Mutations in a minibinder against NapD

The target is the chaperone NapD from Ferrimonas.

Target sequence: MSQDYQVVSLVVHAKAEKQGQIEQEIAQIAGAEVVTATDDHKLIVTIEGESRQAVLNGIEAVNQTEGVISSALAYHQVDPLETQEPS

Starting binder sequence: SERERELRKGAHAYYVLYAEDGDEELALEVMARYAEKVLGSGEAARRFVRRFKRAESDEELEAVFQEFFGDIDLRPFWEIFRRVIEARRARQ

Folding the sequences together gives this model.
């Protein structure tokens, strides 16, 4: 059965010279958004999806992005009762 | 809801920026950006952020959110409200 709607937020530490490239690549990941960047090259990234697998795929894609030094899960919420599926 | 999800992104980003970096100015800017998406008005977003910034308890945060976003179920926000207040108190 499909997983409930999930949202994760990551703090992504990026190599300074790769930050723009990383932002562009992350913006192309399904359900992902770069919310903002800090002056010490951290990116606040949210990933949302309609299943656990969709979110896990997004996290993996972020981790595989060249120039990412590390990422840390800062927020994870599962909405079993609060997800009002659009369709 | 879509509106709830957008507002939560702003609140969480605020918390991470404030708690991790201590950059309140950037944190408020991000909160305002997401509030504006939901409210549809930059003026309303600025009023909200002014109230949001001065809240001293998670109860006050909930009251402020209820006032500006009364159509949104705030139960998913209770934990992030506590985290925000804890972070503000830790930095006093």
């Amino acid at each position: 059965m499909s997983q409930d709607y999930q949202v994760v937020s990551l703090v992504v530490h990026a190599k300074a010279e790769k930050q723009g490239q990383i932002e562009q690549e992350i913006a192309q990941i399904a359900g992902a958004e770069v919310v903002t960047a800090t002056d010490d090259h951290k990116l606040i990234v949210t990933i949302e999806g309609e299943s656990r697998q969709a979110v896990l795929n997004g996290i993996e894609a972020v981790n595989q992005t060249e120039g990412v030094i590390s990422s840390a899960l800062a927020y994870h919420q599962v909405d079993p009762l609060e997800t009002q599926e659009p369709s | 809801s879509e509106r709830e999800r957008e507002l939560r992104k702003g609140a969480h980003a605020y918390y991470v920026l404030y708690a991790e970096d201590g950059d309140e100015e950037l944190a408020l800017e991000v909160m305002a950006r997401y509030a504006e998406k939901v409210l549809g008005s930059g003026e309303a977003a600025r009023r909200f952020v002014r109230r949001f910034k001065r809240a001293e308890s998670d109860e006050e945060l909930e009251a402020v959110f209820q006032e500006f976003f009364g159509d949104i179920d705030l139960r998913p926000f209770w934990e992030i409200f506590r985290r925000v207040i804890e972070a503000r108190r830790a930095r006093q």

All structures and binding outcomes here are predictions, and none has been checked by experiment.

The binder mutation A13V, in helix 1, is expected to leave affinity about the same. A13 rests against target V35, and valine keeps that contact while also reaching target I44. Nearby, binder K9 comes to touch target T46. There seems to be room for a small branched side chain on this hydrophobic patch, but filling it brings no clear benefit. The starting design remains the current lead.

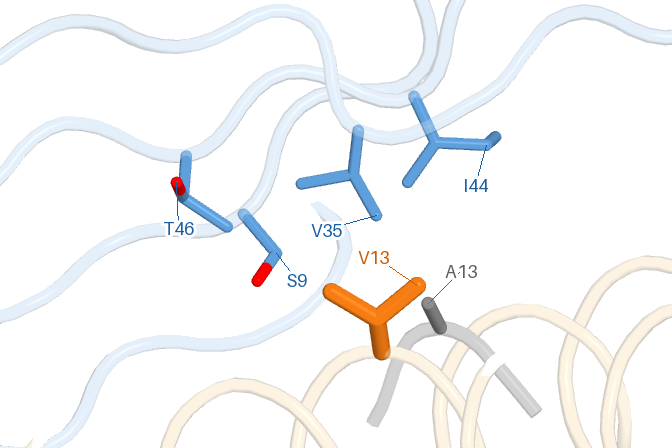
A13V with target S9, V35, I44 and T46, showing the old side chain in gray, the new one in orange and target residues in blue. In every panel, a dashed line is a polar contact in that particular model; the text counts only contacts that most of the models share.

E56R reverses a charge in a binder loop and makes no appreciable difference to predicted binding. Neither glutamate nor arginine has a lasting contact with the target here, so the new positive charge has nothing obvious to pair with. E56 is retained.

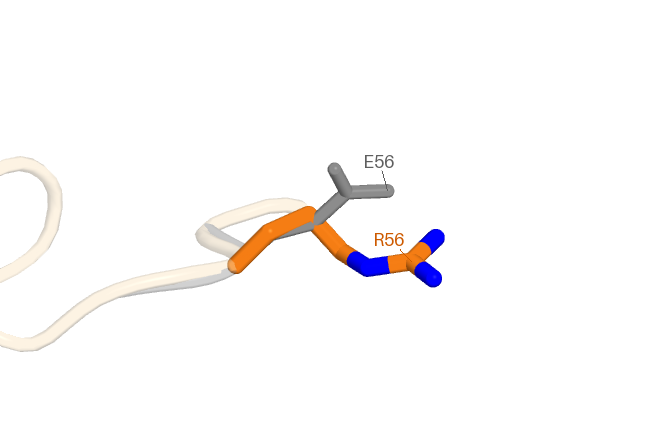
E56R, with the old binder laid onto the new pose and no target residue near enough to draw.

The helix 1 mutant R5L/K9M/H12W is predicted to diminish binding. In the current lead, R5 lies against target Y5, K9 forms salt bridges with target E33 and E48, and H12 touches target Y75. The mutant cannot be placed reliably on the target, so its contacts are unknown. Methionine cannot replace the charge pairing of lysine, and tryptophan needs much more space than histidine, but no single mutation can be blamed. All three are dropped.

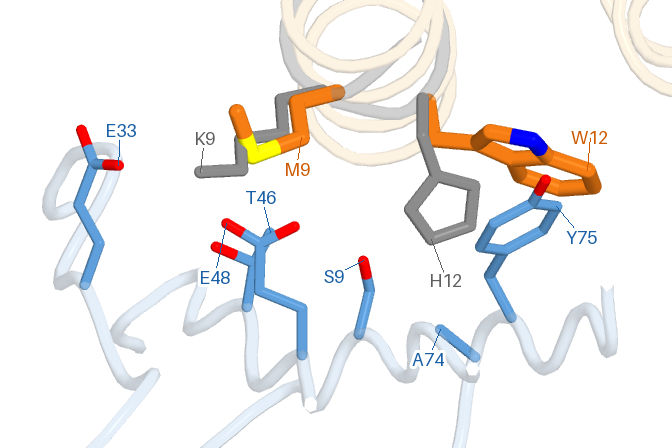
K9M and H12W, with the mutant laid onto the earlier design's pose beside target S9, E33, T46, E48, A74 and Y75.

With E4A, near the start of binder helix 1, expected affinity is essentially unchanged. E4 sits close to another negative charge, target D79, whereas alanine has no persistent partner. Removing a like-charge pair might seem helpful, but this repulsion is probably weak, perhaps because a flexible glutamate can turn toward water. The current lead keeps E4.

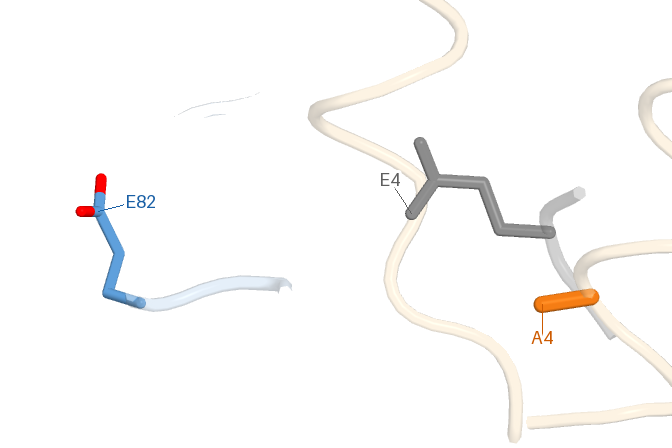
E4A, shown with target E82.

H12M, in binder helix 1, is expected to enhance affinity. Histidine touches only target Y75. Methionine keeps that contact and extends across target V7, V8 and S9, so that it meets two stretches of the target's strands. A flexible, nonpolar side chain likely follows this surface more closely than a rigid, polar ring does. The H12M mutant becomes the current lead.

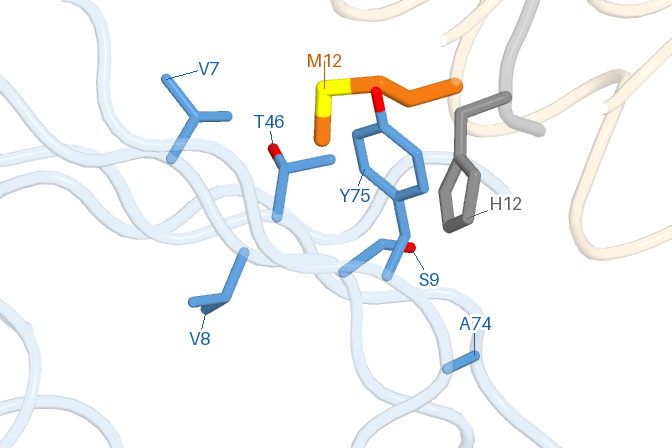
H12M among target V7, V8, S9, T46, A74 and Y75.

V16M, one turn further along the same helix, is predicted to diminish binding sharply. Binder V16 sits against target A74 in the current lead, and no dependable bound arrangement emerges with methionine in its place. A plausible reading is that the helix lies close to the target here, leaving space for compact valine but too little for a longer side chain. V16 stays.

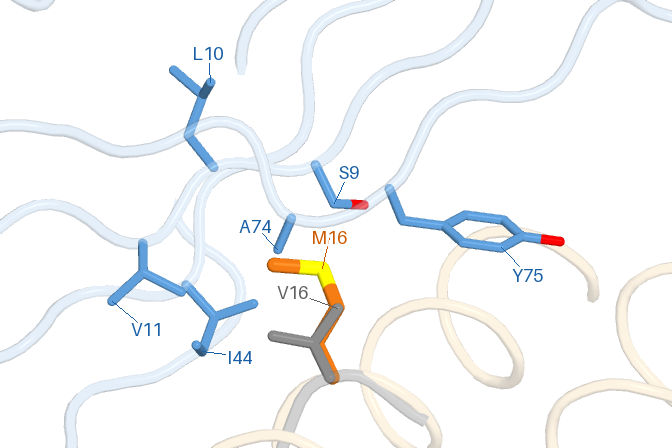
V16M with target S9, L10, V11, I44, A74 and Y75.

R5H, also in helix 1, is expected to reduce affinity. Arginine leans on the ring of target Y5, and histidine preserves the contact while adding a hydrogen bond to the same residue. Elsewhere, binder R75 loses touch with target L81. That loss may contribute, as may the removal of positive charge near an acidic surface, but the local contacts alone do not explain the result. The mutation is not kept.

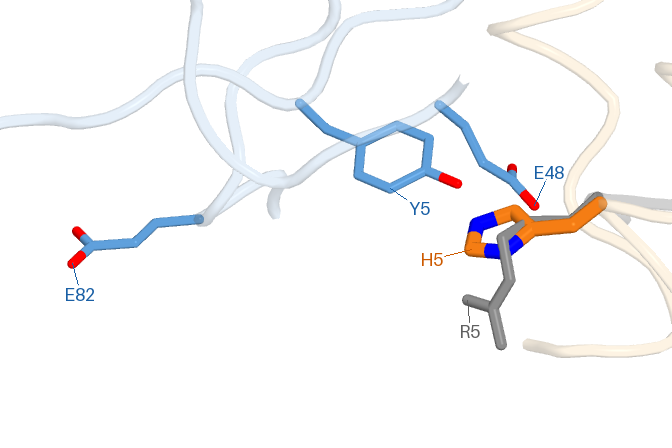
R5H beside target Y5, E48 and E82.

D21L, at the far end of binder helix 1, is predicted to boost binding greatly. Aspartate forms a salt bridge with target K42, and leucine gives this up to settle against target V11. Binder K9 also gains close contact with target E33, while binder R5 and R75 ease away from target Y5 and L81, respectively. Covering a nonpolar strand residue is probably worth more here than the salt bridge, since charged groups pay a price for shedding water. The current lead now carries H12M/D21L.

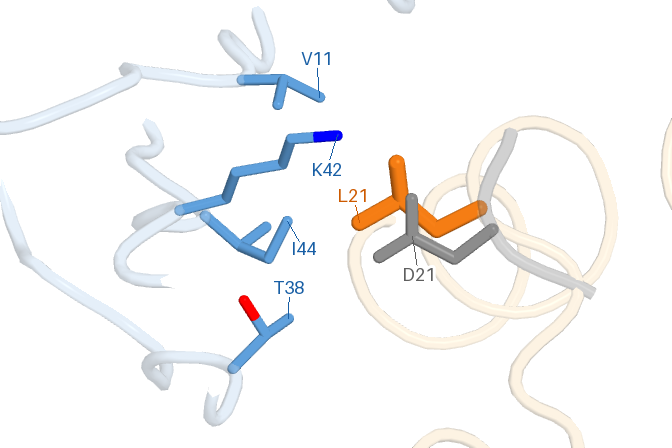
D21L with target V11, T38, K42 and I44.

L28A, in binder helix 2, leaves predicted affinity about where it was. Neither side chain engages the target in a sustained way, which fits a position outside the interface. Some contacts shift elsewhere, with binder R5 returning to target Y5 and binder K9 trading close contact with target E33 for a salt bridge to target E48, to no net effect. L28 is retained.

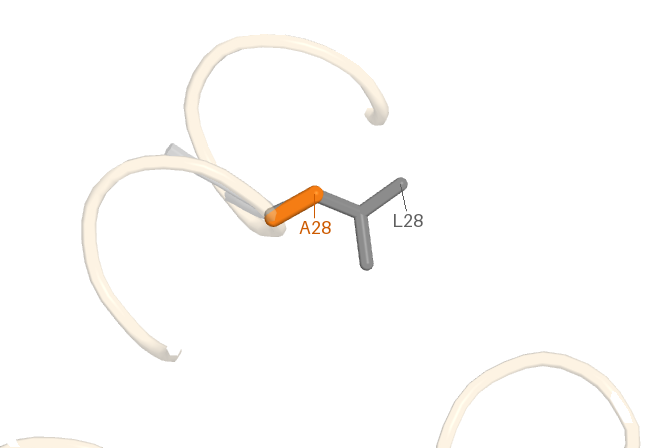
L28A, with no target residue close enough to be drawn.

R5I/R8H/E79M, which alters binder helices 1 and 5, is expected to reduce affinity substantially. I5 lies against target Y5, which R5 only grazes in the current lead. H8 touches and hydrogen bonds to target Q77, replacing the salt bridge from R8 to target D79. Binder M79 keeps the glutamate's contact with target Y75 and adds target Q77. Meanwhile, binder K9 and Y15 lose their packing against target E33 and Y75, respectively. The missing salt bridge is a reasonable suspect, though this mutant cannot separate the three effects. None is carried forward.

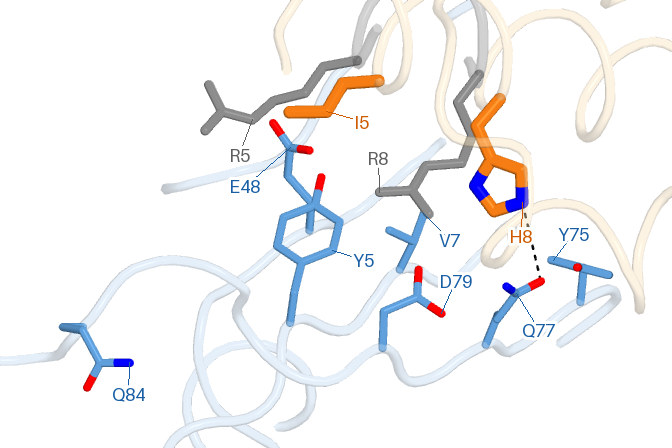
R8H and R5I with target Y5, V7, E48, Y75, Q77, D79 and Q84.

A13F, in helix 1, is predicted to diminish binding severely. Alanine fits against target V35, while the phenylalanine mutant yields no trustworthy model of the complex. Since valine is tolerated at this position, size is the likely problem: an aromatic ring may overfill the space and hold the helix away from the target. The current lead keeps A13.

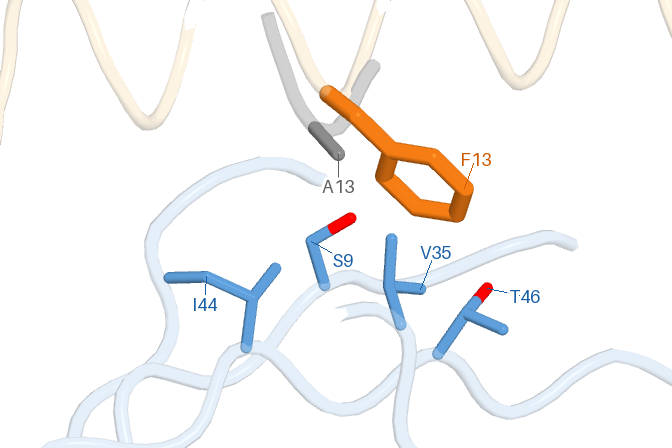
A13F beside target S9, V35, I44 and T46.

The single mutation R8M in helix 1 is expected to reduce affinity by a wide margin. The salt bridge to target D79 disappears, and methionine rests against target Q77 instead. Binder E79 also loses its contact with target Y75, and rearranged contacts at binder R5 and K9 do not compensate. Methionine offers much of arginine's length without its charge, so the pairing with target D79 appears important, in keeping with the earlier mutant containing R8H. R8 stays.

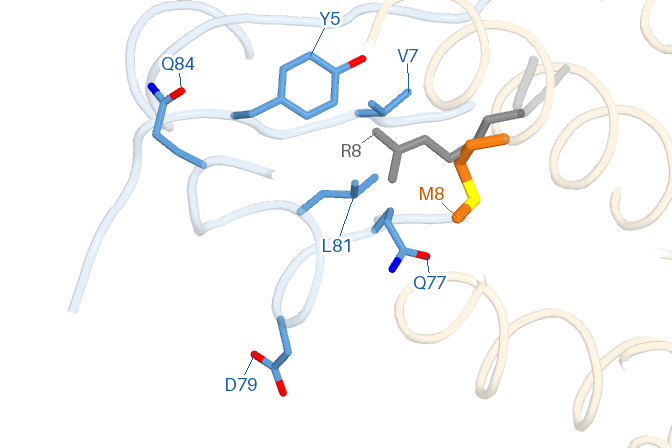
R8M with target Y5, V7, Q77, D79, L81 and Q84.

D23R/Y34F/E79P is predicted to boost binding. In the binder loop after helix 1, D23 has no stable partner, but R23 lies along target T38 and forms salt bridges with D39 and D40 in a target loop. In helix 2, F34 keeps tyrosine's contact with target V35 but, lacking the hydroxyl, loses the hydrogen bond to target E33. In helix 5, P79 meets target Q77, whereas glutamate met target Y75. Binder R5 also regains target Y5. Offering a positive charge to an acidic loop is an attractive explanation, although the gain can only be assigned to the set. All three mutations join the current lead.

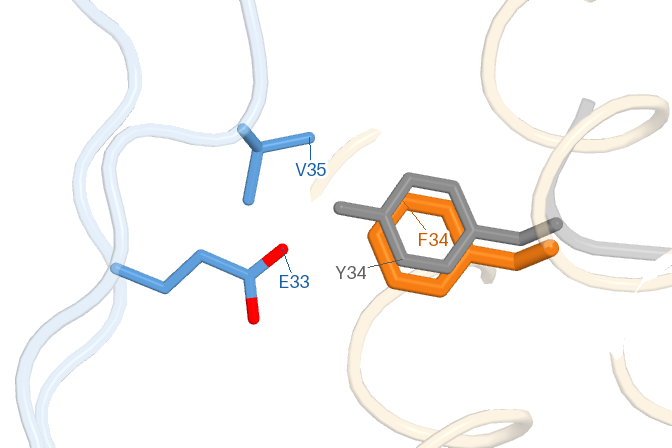
Y34F beside target E33 and V35.

S1K/M12S/R23H is expected to reduce affinity. At the binder's N terminus, S1 hydrogen bonds to target E85 through both backbone and side chain, while K1 merely brushes target E82. S12 keeps the contact with target Y75 and hydrogen bonds to target S9, but no longer covers target V7 and V8 as methionine does. H23 still touches target T38, without the salt bridges to target D39 and D40. Any of these losses could matter, and new salt bridges from binder R5 to target E50 and binder K37 to target E33 do not make up the difference. The mutant is set aside.

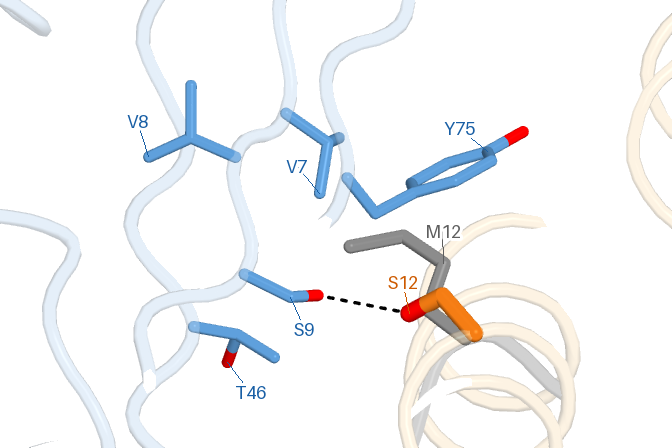
M12S among target V7, V8, S9, T46 and Y75.

The mutant L26V/R33M/D73E is predicted to diminish binding. In binder helix 2, L26 covers target T36 and T38, which the shorter valine fails to reach. R33 donates a hydrogen bond to the backbone of target V35, a residue that methionine only skims. In a binder loop, D73 has a marginal contact with target T83, and E73 has no consistent one. Binder A13 also separates from target V35. A looser hold of helix 2 on this strand probably underlies the result, though each mutation's share is unknown. The current lead is unchanged.

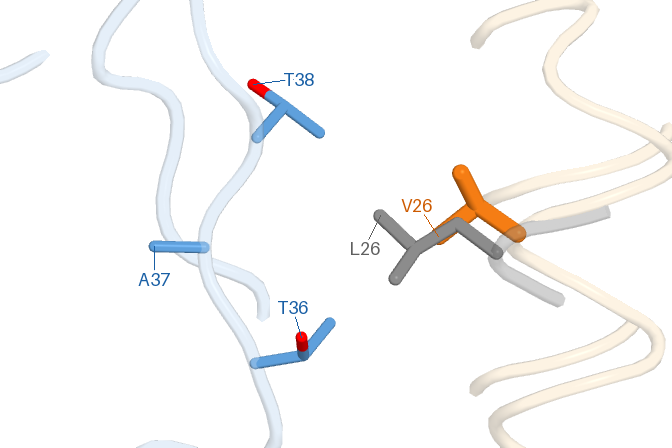
L26V with target T36, A37 and T38.

M12W, in helix 1, is expected to reduce affinity markedly. Tryptophan holds on to target Y75 but gives up methionine's contacts with target V7, V8 and S9. The disturbance spreads: binder Y15 and I80 both lose target Y75, and binder P79 loses target Q77. The bulky, rigid ring seems to prop this part of the interface open, which suggests that methionine suits the site through its shape as well as its hydrophobicity. M12 is kept.

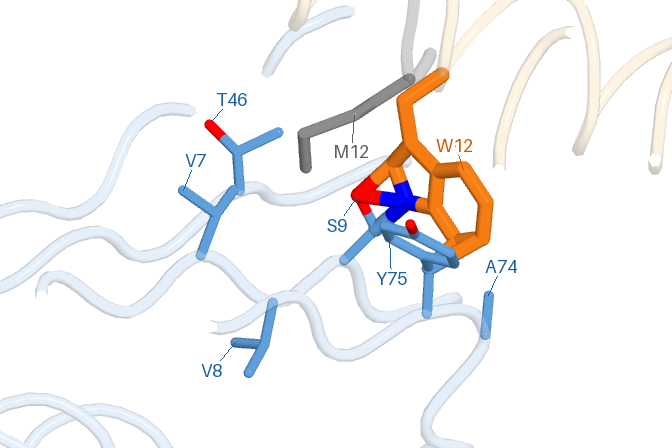
M12W among target V7, V8, S9, T46, A74 and Y75.

R33I, in binder helix 2, is predicted to diminish binding. Arginine's hydrogen bond to the backbone of target V35 is lost, and isoleucine finds no lasting contact to replace it. This single change supports the idea that the position needs a long hydrogen bond donor, which neither isoleucine nor the earlier methionine provides. R33 remains in the current lead.

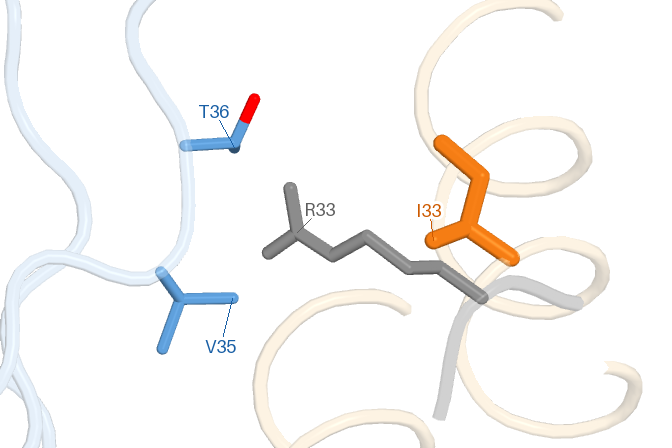
R33I beside target V35 and T36.

I80L, in binder helix 5, is expected to have little or no effect on affinity. Both side chains rest against target Y75, and binder R8 picks up a contact with target V7 without evident benefit. The two residues match in size and hydrophobicity, and the site appears indifferent to where the chain branches. The mutation is not adopted.

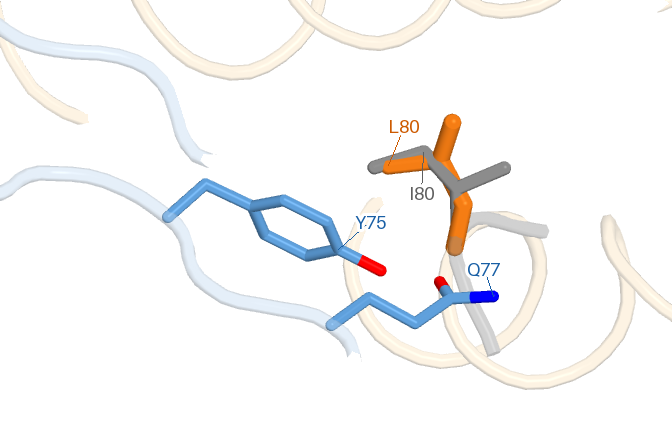
I80L with target Y75 and Q77.

The best design overall carries H12M/D21L/D23R/Y34F/E79P. Its interface is modelled with confidence, and together these mutations are expected to enhance affinity greatly over the starting design.

Final binder sequence: SERERELRKGAMAYYVLYAELGREELALEVMARFAEKVLGSGEAARRFVRRFKRAESDEELEAVFQEFFGDIDLRPFWPIFRRVIEARRARQ

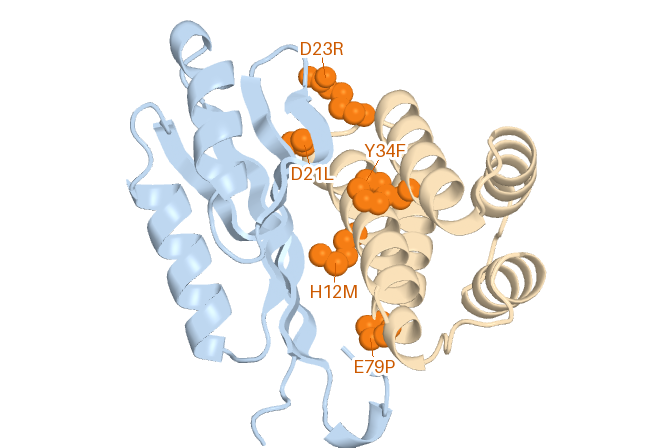
The whole final complex, with the target in pale blue, the binder in pale orange and side chains that differ from the start as orange spheres.

Against this target, the predictions favor a binder helix that lays well-sized nonpolar side chains across the strands. Binder position 12 does best with flexible methionine, spanning target V7, V8, S9 and Y75. Position 13 suits alanine or valine against target V35, position 16 suits compact valine against target A74, and position 21 favors leucine against target V11 over a salt-bridging aspartate. Binder L17, L26, V30 and F34 extend the nonpolar cover over target V35, T36, T38 and I44, although none is tested alone, and either isoleucine or leucine serves at binder position 80 beside target Y75.

Around this core, the predictions favor long, positively charged side chains with specific partners: binder R8 with target D79, binder R33 with the backbone of target V35 and, on the evidence of combined mutations only, binder R23 with target D39 and D40 and binder K9 with target E33. Arginine is also preferred to histidine at binder position 5. The changes to avoid, as modelled, are tryptophan at binder position 12, phenylalanine at 13, a long side chain such as methionine at 16, and nonpolar replacements for the arginines at 8 and 33.